A binder for this site faced a mixed chemical problem: two positively charged arginines projected from a helical surface otherwise made largely of small and hydrophobic residues. Charged groups are costly to bury without partners, whereas nonpolar surfaces favor close, dry packing. The target was a bacterial ABM domain-containing protein, possibly represented here by a single domain, and the binder was an antibody Fv. All structures and outcomes described here came from computation, and no affinity was measured.

Target sequence: MILVTGSAIARQDSIDEVRRLSLEHVQRSRAEPGCISHAVHVDCENPLKFVFIEQWADRAALLAHFAVPASRGFARALQALVSEPTTLEVYDAARMTGL

Starting design: VH: QVQLQESGAELVRPGASVKLSCKASGYTYTDYEMNWVKQRPGQGLEWIGNIVATYDTTNYNQKFKDKATLTVDKSSNTAYIQLSSPTSEDSAVYYCTRYVEKHDYWGQGTTLTVSA VL: DIQLTQSPALMSASPGEKVTMTCSASSSVFRVYWYQQKPRSSPKPWIYLVSNLVSGVPARFSGSGSGTSYSLTISSMEAEDAATYYCQQSLFLPATFGGGTKLELK

The predicted pose of the binder on its target:
Amino acid sequence: MILVTGSAIARQDSIDEVRRLSLEHVQRSRAEPGCISHAVHVDCENPLKFVFIEQWADRAALLAHFAVPASRGFARALQALVSEPTTLEVYDAARMTGL
Amino acid sequence: QVQLQESGAELVRPGASVKLSCKASGYTYTDYEMNWVKQRPGQGLEWIGNIVATYDTTNYNQKFKDKATLTVDKSSNTAYIQLSSPTSEDSAVYYCTRYVEKHDYWGQGTTLTVSA
Amino acid sequence: DIQLTQSPALMSASPGEKVTMTCSASSSVFRVYWYQQKPRSSPKPWIYLVSNLVSGVPARFSGSGSGTSYSLTISSMEAEDAATYYCQQSLFLPATFGGGTKLELK
């Protein structure tokens, strides 16, 4: 299972646009093959900070997601709306049992 | 069939602004991004920036932010790059590229020569 | 900015030899694209999403890698494979290219 975390810090004048585009993106992505979950959150301590948390079945599903034109277009548009570079971290992860 | 037709070679004097074009055919311009890439003679490739027509957004490589201006005319499916105050460092081949589904499609390149 | 370092910068191979060239990223990029460029021609897309061949690319080509380390392999060199090969990442902006590997026929 692949865990992805991402962040975007919106400019003050772009917060509503970032929210709108992020919701469209996560809702579209949930229908993709191998998407276990895809959600966007606002940081309670920084209302400009959007946090993406994603789970993908495998590496192939994530690579296919990166190739979706609408997903690429969203990522490009987001870069124009932030005050600093977006972040993306990808982990090979497994749910722990017996914890 | 995706095709990108770039404008013809340009010879300009230093400081004379120049505008290069890239006409797309095979689908609407508003659905995907258009990128511009610079290649100086005998050298590698540099990404200049993109325009994402669907979202009316542009992104620039910081190296080119004060040099290049990217625009699009959606009605003619034509993207433009305008180079301000060109110098000999701007002499290069300029490519437009467009991502369609799996990979980029490339124009044939426009050679810009900035004379001394 | 993410730097892509291609190795070697220049290499030669005889017909039939196996060729391997590498692309190393300064941080994880998760995917790369490969381009072939011959003199006086535009770069041609060659391999997309690490390992998928663009239509018309001969089956002797393959791509592999993950994280920061990627490679392009030719299982058996042919004369037409002499070219410069570039890797690219475009997940993070600015999009960046490697410096290229020039492959010559020995």

Residues are numbered sequentially along each chain, without an antibody numbering scheme. Binder residues are marked VH or VL, and unmarked residues belong to the target. Each mutant was made from, and compared with, the best design so far, called the incumbent.

The first mutant changed Y to L at position 99 of VH. This CDR-H3 tyrosine lay against A67, P69 and R72 and hydrogen-bonded to the backbone of A67. The replacement was predicted to be very harmful, and no reliable binding geometry emerged. Leucine is hydrophobic but has neither a flat ring nor a hydroxyl, so it probably could not do both jobs.

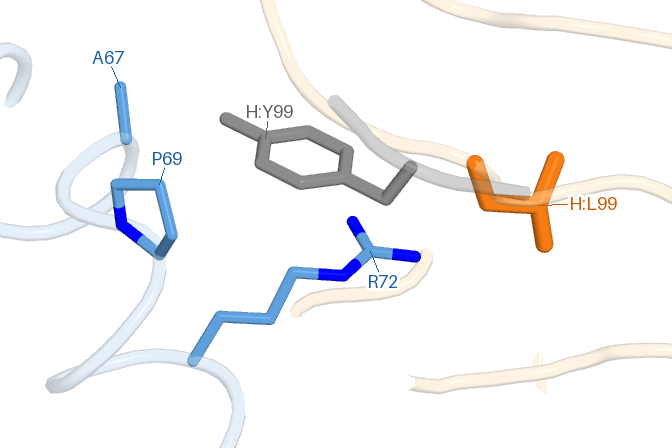
Y to L at VH 99, laid onto the earlier pose near A67, P69 and R72, with the old side chain gray, the new one orange and target residues blue. In every panel, a dashed line is a polar contact in that particular model; a bond that most other predictions lack is treated as absent in the text.

Changing Y to N at position 99 of VH put an amide in place of the same ring and its contacts. A large loss was predicted, again without a dependable model of the complex. Asparagine can form hydrogen bonds, but was presumably too short to span the three target residues.

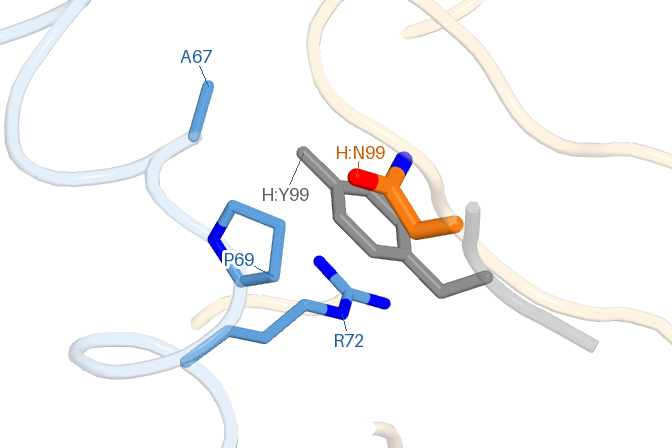
Y to N at VH 99, shown with target A67, P69 and R72.

In CDR-L3, L to K at position 93 of VL replaced a leucine resting on R76 and Q79. This was predicted to destabilize the complex severely, and the mutant's placement was uncertain. A positive charge beside R76 was a plausible cause, as was the loss of branched nonpolar packing.

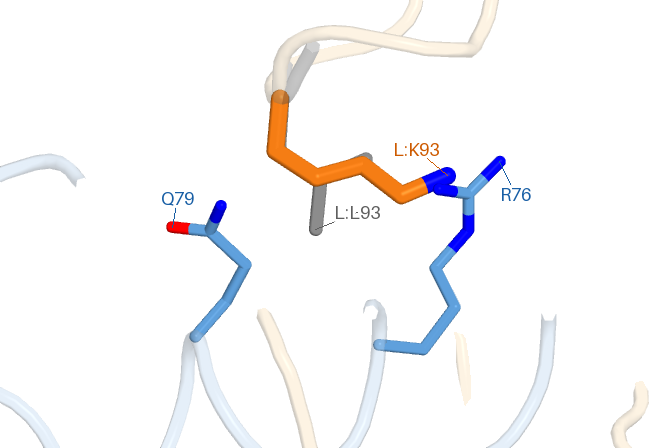
L to K at VL 93, laid onto the earlier pose beside target R76 and Q79.

The next mutant combined Y to I at position 32 and V to S at position 52, both in VH. The tyrosine had touched P69, and the valine G73 and R76. Together the replacements gave a predicted gain, and this mutant became the incumbent. Neither new residue held a steady target contact. Elsewhere, VH E33 stopped packing on R76, VL S90 lost its backbone hydrogen bond to R76, and VL L91 came away from L88. These losses did not explain the gain, and neither replacement could be credited separately.

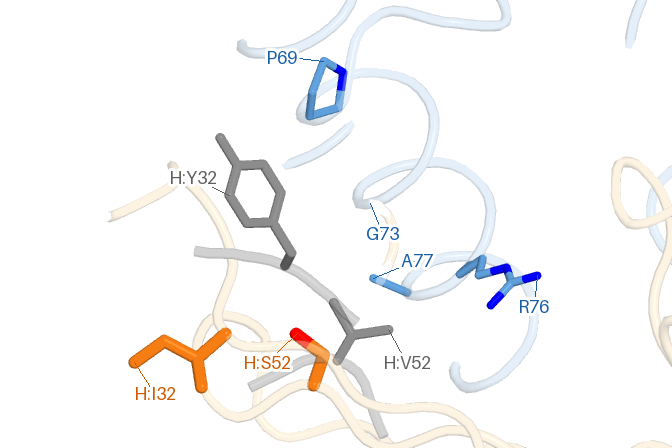
Y to I at VH 32 and V to S at VH 52, with target P69, G73, R76 and A77.

N to R at position 59 of VH was then paired with L to F at position 91 of VL. The asparagine had hydrogen-bonded to the backbones of R76 and A80, while the leucine sat against F66. The pair was predicted to be strongly harmful and yielded no trustworthy pose. Both side chains grew, and one brought positive charge near R76, but either could have been responsible.

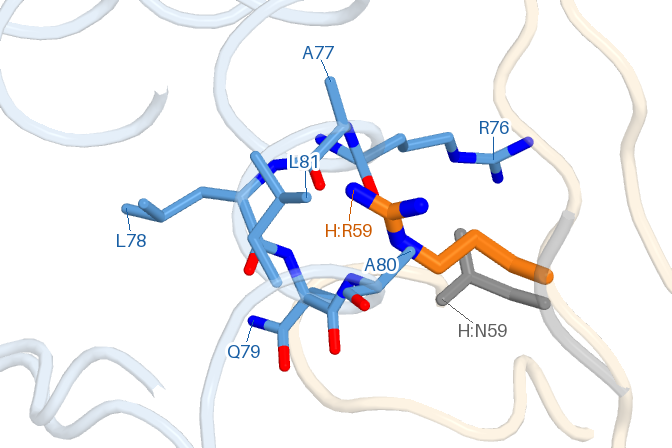
N to R at VH 59, laid onto the earlier pose near target R76, Q79 and A80.

In the incumbent, VH D104 formed a salt bridge with R72. Changing D to H at position 104 produced a large predicted loss, with no well-defined complex. Histidine is mostly neutral, so the replacement probably deprived R72 of a useful countercharge.

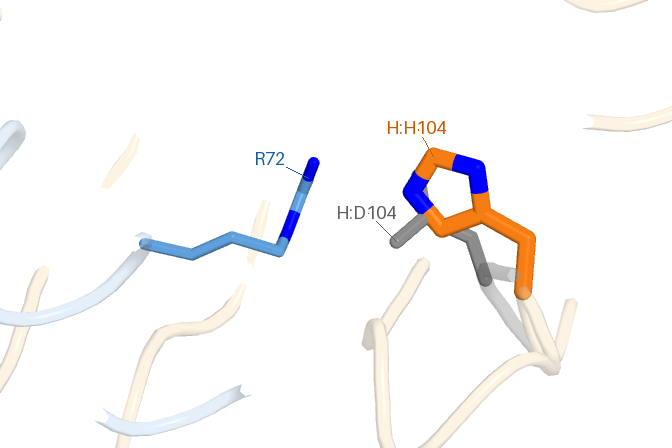
D to H at VH 104, shown with target R72.

L to T at position 91 of VL altered only the leucine that met F66. The complex was predicted to be much less stable and could not be modelled with confidence. Threonine is shorter and more polar, which suggested that the target's phenyl ring needed a nonpolar partner of suitable reach and shape.

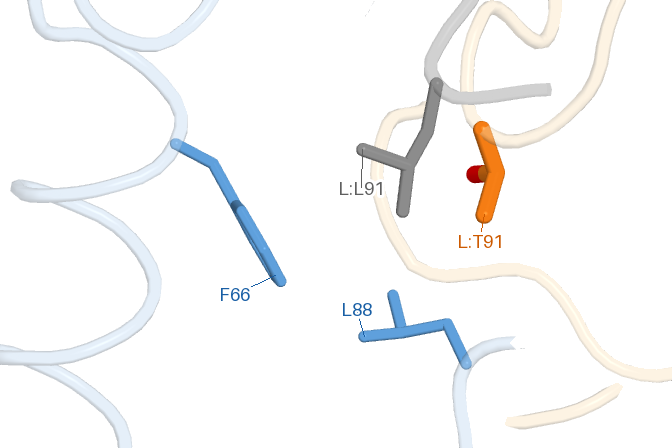
L to T at VL 91, laid onto the earlier pose beside target F66 and L88.

Another mutant joined E to D at position 33 of VH with A to Y at position 95 of VL. The glutamate had formed salt bridges with R72 and R76, whereas the alanine only grazed R76. A heavy loss was predicted, and the binding geometry was unresolved. The shorter acid may have missed the arginines, or the tyrosine may have crowded the site; the two effects were not separated.

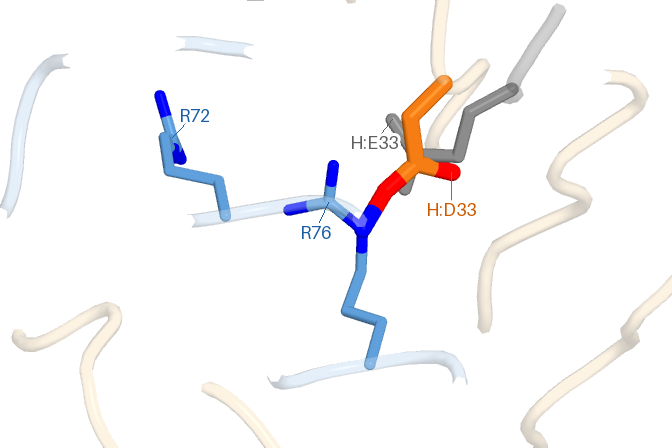
E to D at VH 33, shown with target R72 and R76.

Y to F at position 55 of VH removed the hydroxyl from a CDR-H2 ring that covered L21, G73 and A77. This was predicted to be very harmful, leaving no credible pose. The contacts offered no clear explanation, since the tyrosine had shown no hydrogen bond to the target.

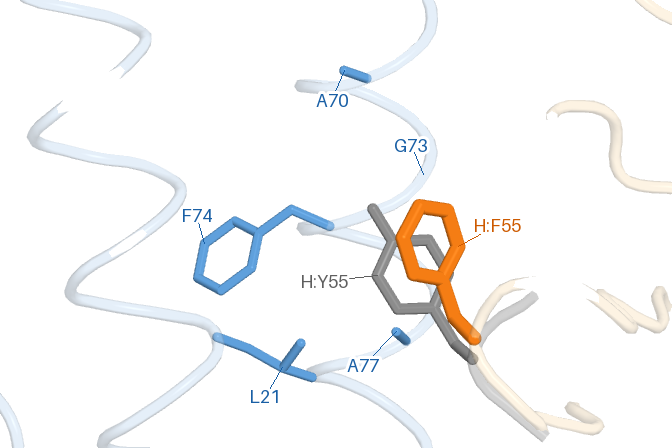
Y to F at VH 55, laid onto the earlier pose near target L21, G73, F74 and A77.

Y to W at position 55 of VH was combined with L to N at position 91 of VL, changing the partners of the L21, G73 and A77 patch and of F66, respectively. The combination was predicted to destabilize the complex greatly, and its arrangement remained uncertain. An oversized ring or a polar amide against F66 could each have contributed, consistent with the poor tolerance already seen at both positions.

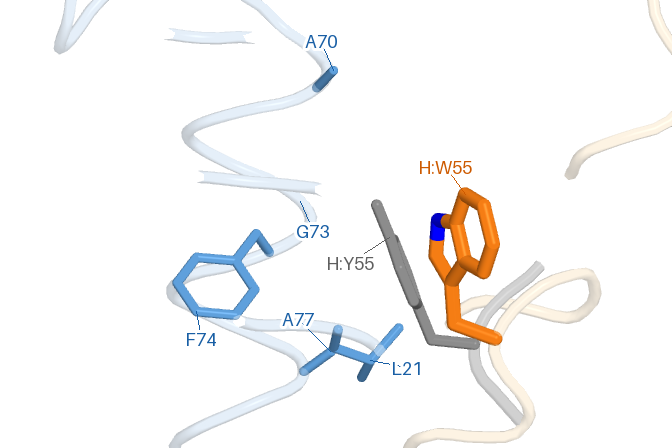
Y to W at VH 55, laid onto the earlier pose near target L21, G73, F74 and A77.

S to D at position 90 of VL replaced a serine that made only glancing contact with R72 and R76. The replacement was predicted to be helpful and was carried forward in a new incumbent. The aspartate formed a salt bridge with R72, although VH Y99 ceased to pack on A67. Supplying a countercharge where serine had contributed little probably outweighed that loss.

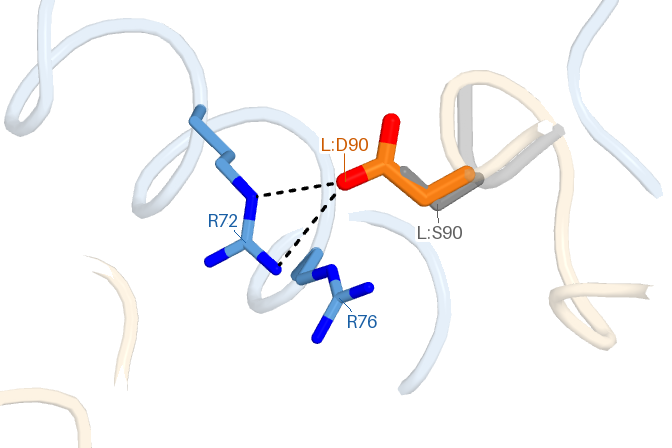
S to D at VL 90, shown with target R72 and R76.

Y to H at position 99 of VH exchanged the tyrosine, now packing on P69 and R72 and still hydrogen-bonded to A67, for a smaller ring. The result was a predicted loss. Histidine kept only the R72 contact, and both VH E33 and VH D104 lost their salt bridges to that arginine. An aromatic ring apparently preserved part of the role, but without tyrosine's reach.

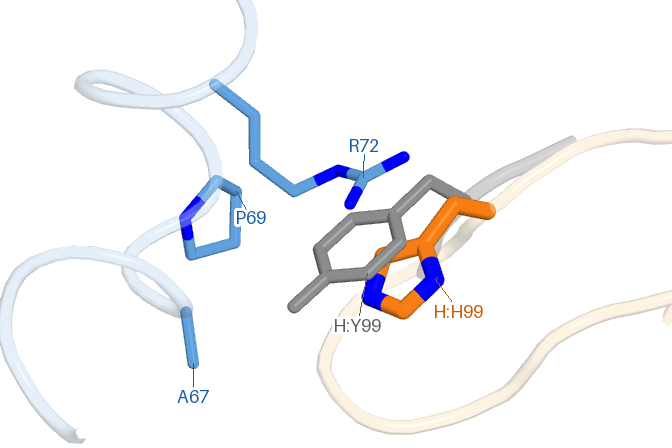
Y to H at VH 99, shown with target A67, P69 and R72.

Y to I at position 99 of VH removed the same tyrosine contacts, this time alongside L to E at position 93 of VL, whose leucine lay on R76 and Q79. The mutant was predicted to be severely destabilized, with no convincing pose. Every earlier substitute for this tyrosine had fared poorly, so the outcome said little about the glutamate itself.

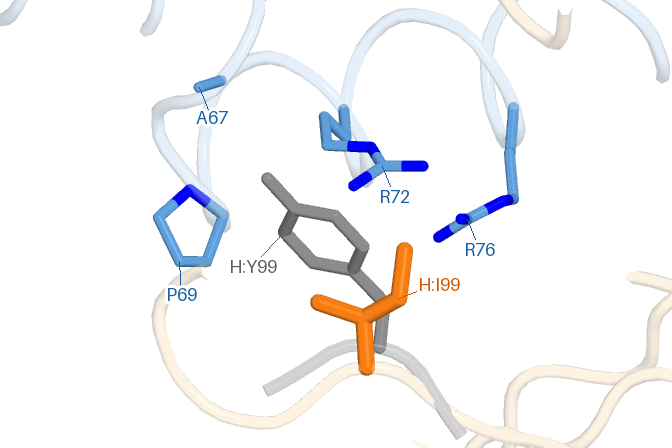
Y to I at VH 99, shown with target A67, P69, R72 and R76.

Y to H at position 29 and Y to E at position 55 were made together in VH. The former tyrosine had contacted P69 in the incumbent, and the latter L21, G73 and A77. A large predicted loss followed. The histidine made no lasting contact, the glutamate touched only A77, and VH E33 lost its salt bridge with R72. Reduced aromatic coverage was a likely cause, though its share at each position was unknown.

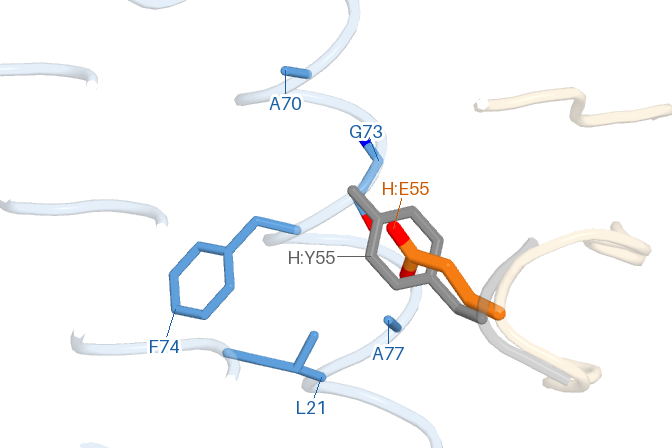
Y to E at VH 55, shown with target L21, G73, F74 and A77.

N to Y at position 50 of VH was paired with R to T at position 31 of VL. The asparagine had just brushed R76; the arginine packed on F66 and hydrogen-bonded to its backbone, but lay close to the like charge of R72. The pair was predicted to stabilize the complex and was retained. The tyrosine packed on R76, and the threonine kept contact with F66 without the hydrogen bond. VH Y99 regained packing on A67 and VL L49 reached L63, while VH E33 lost both salt bridges and VH N59 its bond to A80. Added packing and relief of repulsion may both have helped, but neither was tested alone.

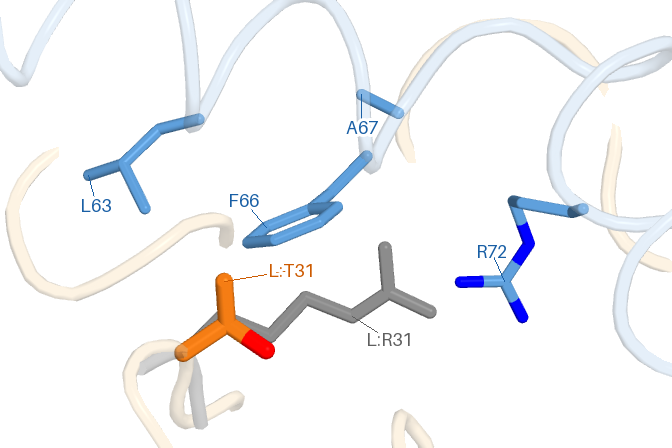
R to T at VL 31, shown with target L63, F66, A67 and R72.

This mutant was the best design overall, with a confidently modelled interface and a large predicted gain over the start. It carried I32, Y50 and S52 in VH, and T31 and D90 in VL.

Final design: VH: QVQLQESGAELVRPGASVKLSCKASGYTYTDIEMNWVKQRPGQGLEWIGYISATYDTTNYNQKFKDKATLTVDKSSNTAYIQLSSPTSEDSAVYYCTRYVEKHDYWGQGTTLTVSA VL: DIQLTQSPALMSASPGEKVTMTCSASSSVFTVYWYQQKPRSSPKPWIYLVSNLVSGVPARFSGSGSGTSYSLTISSMEAEDAATYYCQQDLFLPATFGGGTKLELK

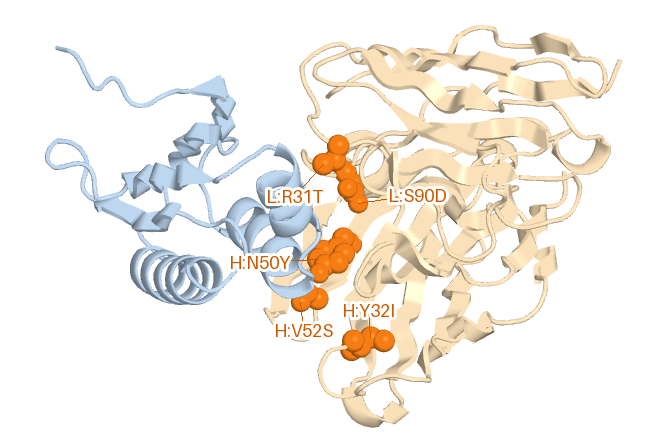
The final complex, with the target pale blue, the binder pale orange and side chains differing from the start as orange spheres.

The predictions favored an acidic partner for the target's arginines, surrounded by closely fitted packing. In the final model, VL D90 paired with both R72 and R76, while VH Y50 lay against R76, VH N35 hydrogen-bonded to it, and VH N59 bound its backbone. Tyrosine was preferred at VH 99, across A67, P69 and R72, and at VH 55, over L21, G73 and A77. Leucine was favored at VL 91, against F66 and L88, and at VL 93, against R76 and Q79. The predictions argued against substituting these tyrosines, even conservatively, placing a short polar residue at VL 91, or bringing positive charge near the arginines. They also favored keeping the acid at VH 104, although its salt bridge was absent from the final model.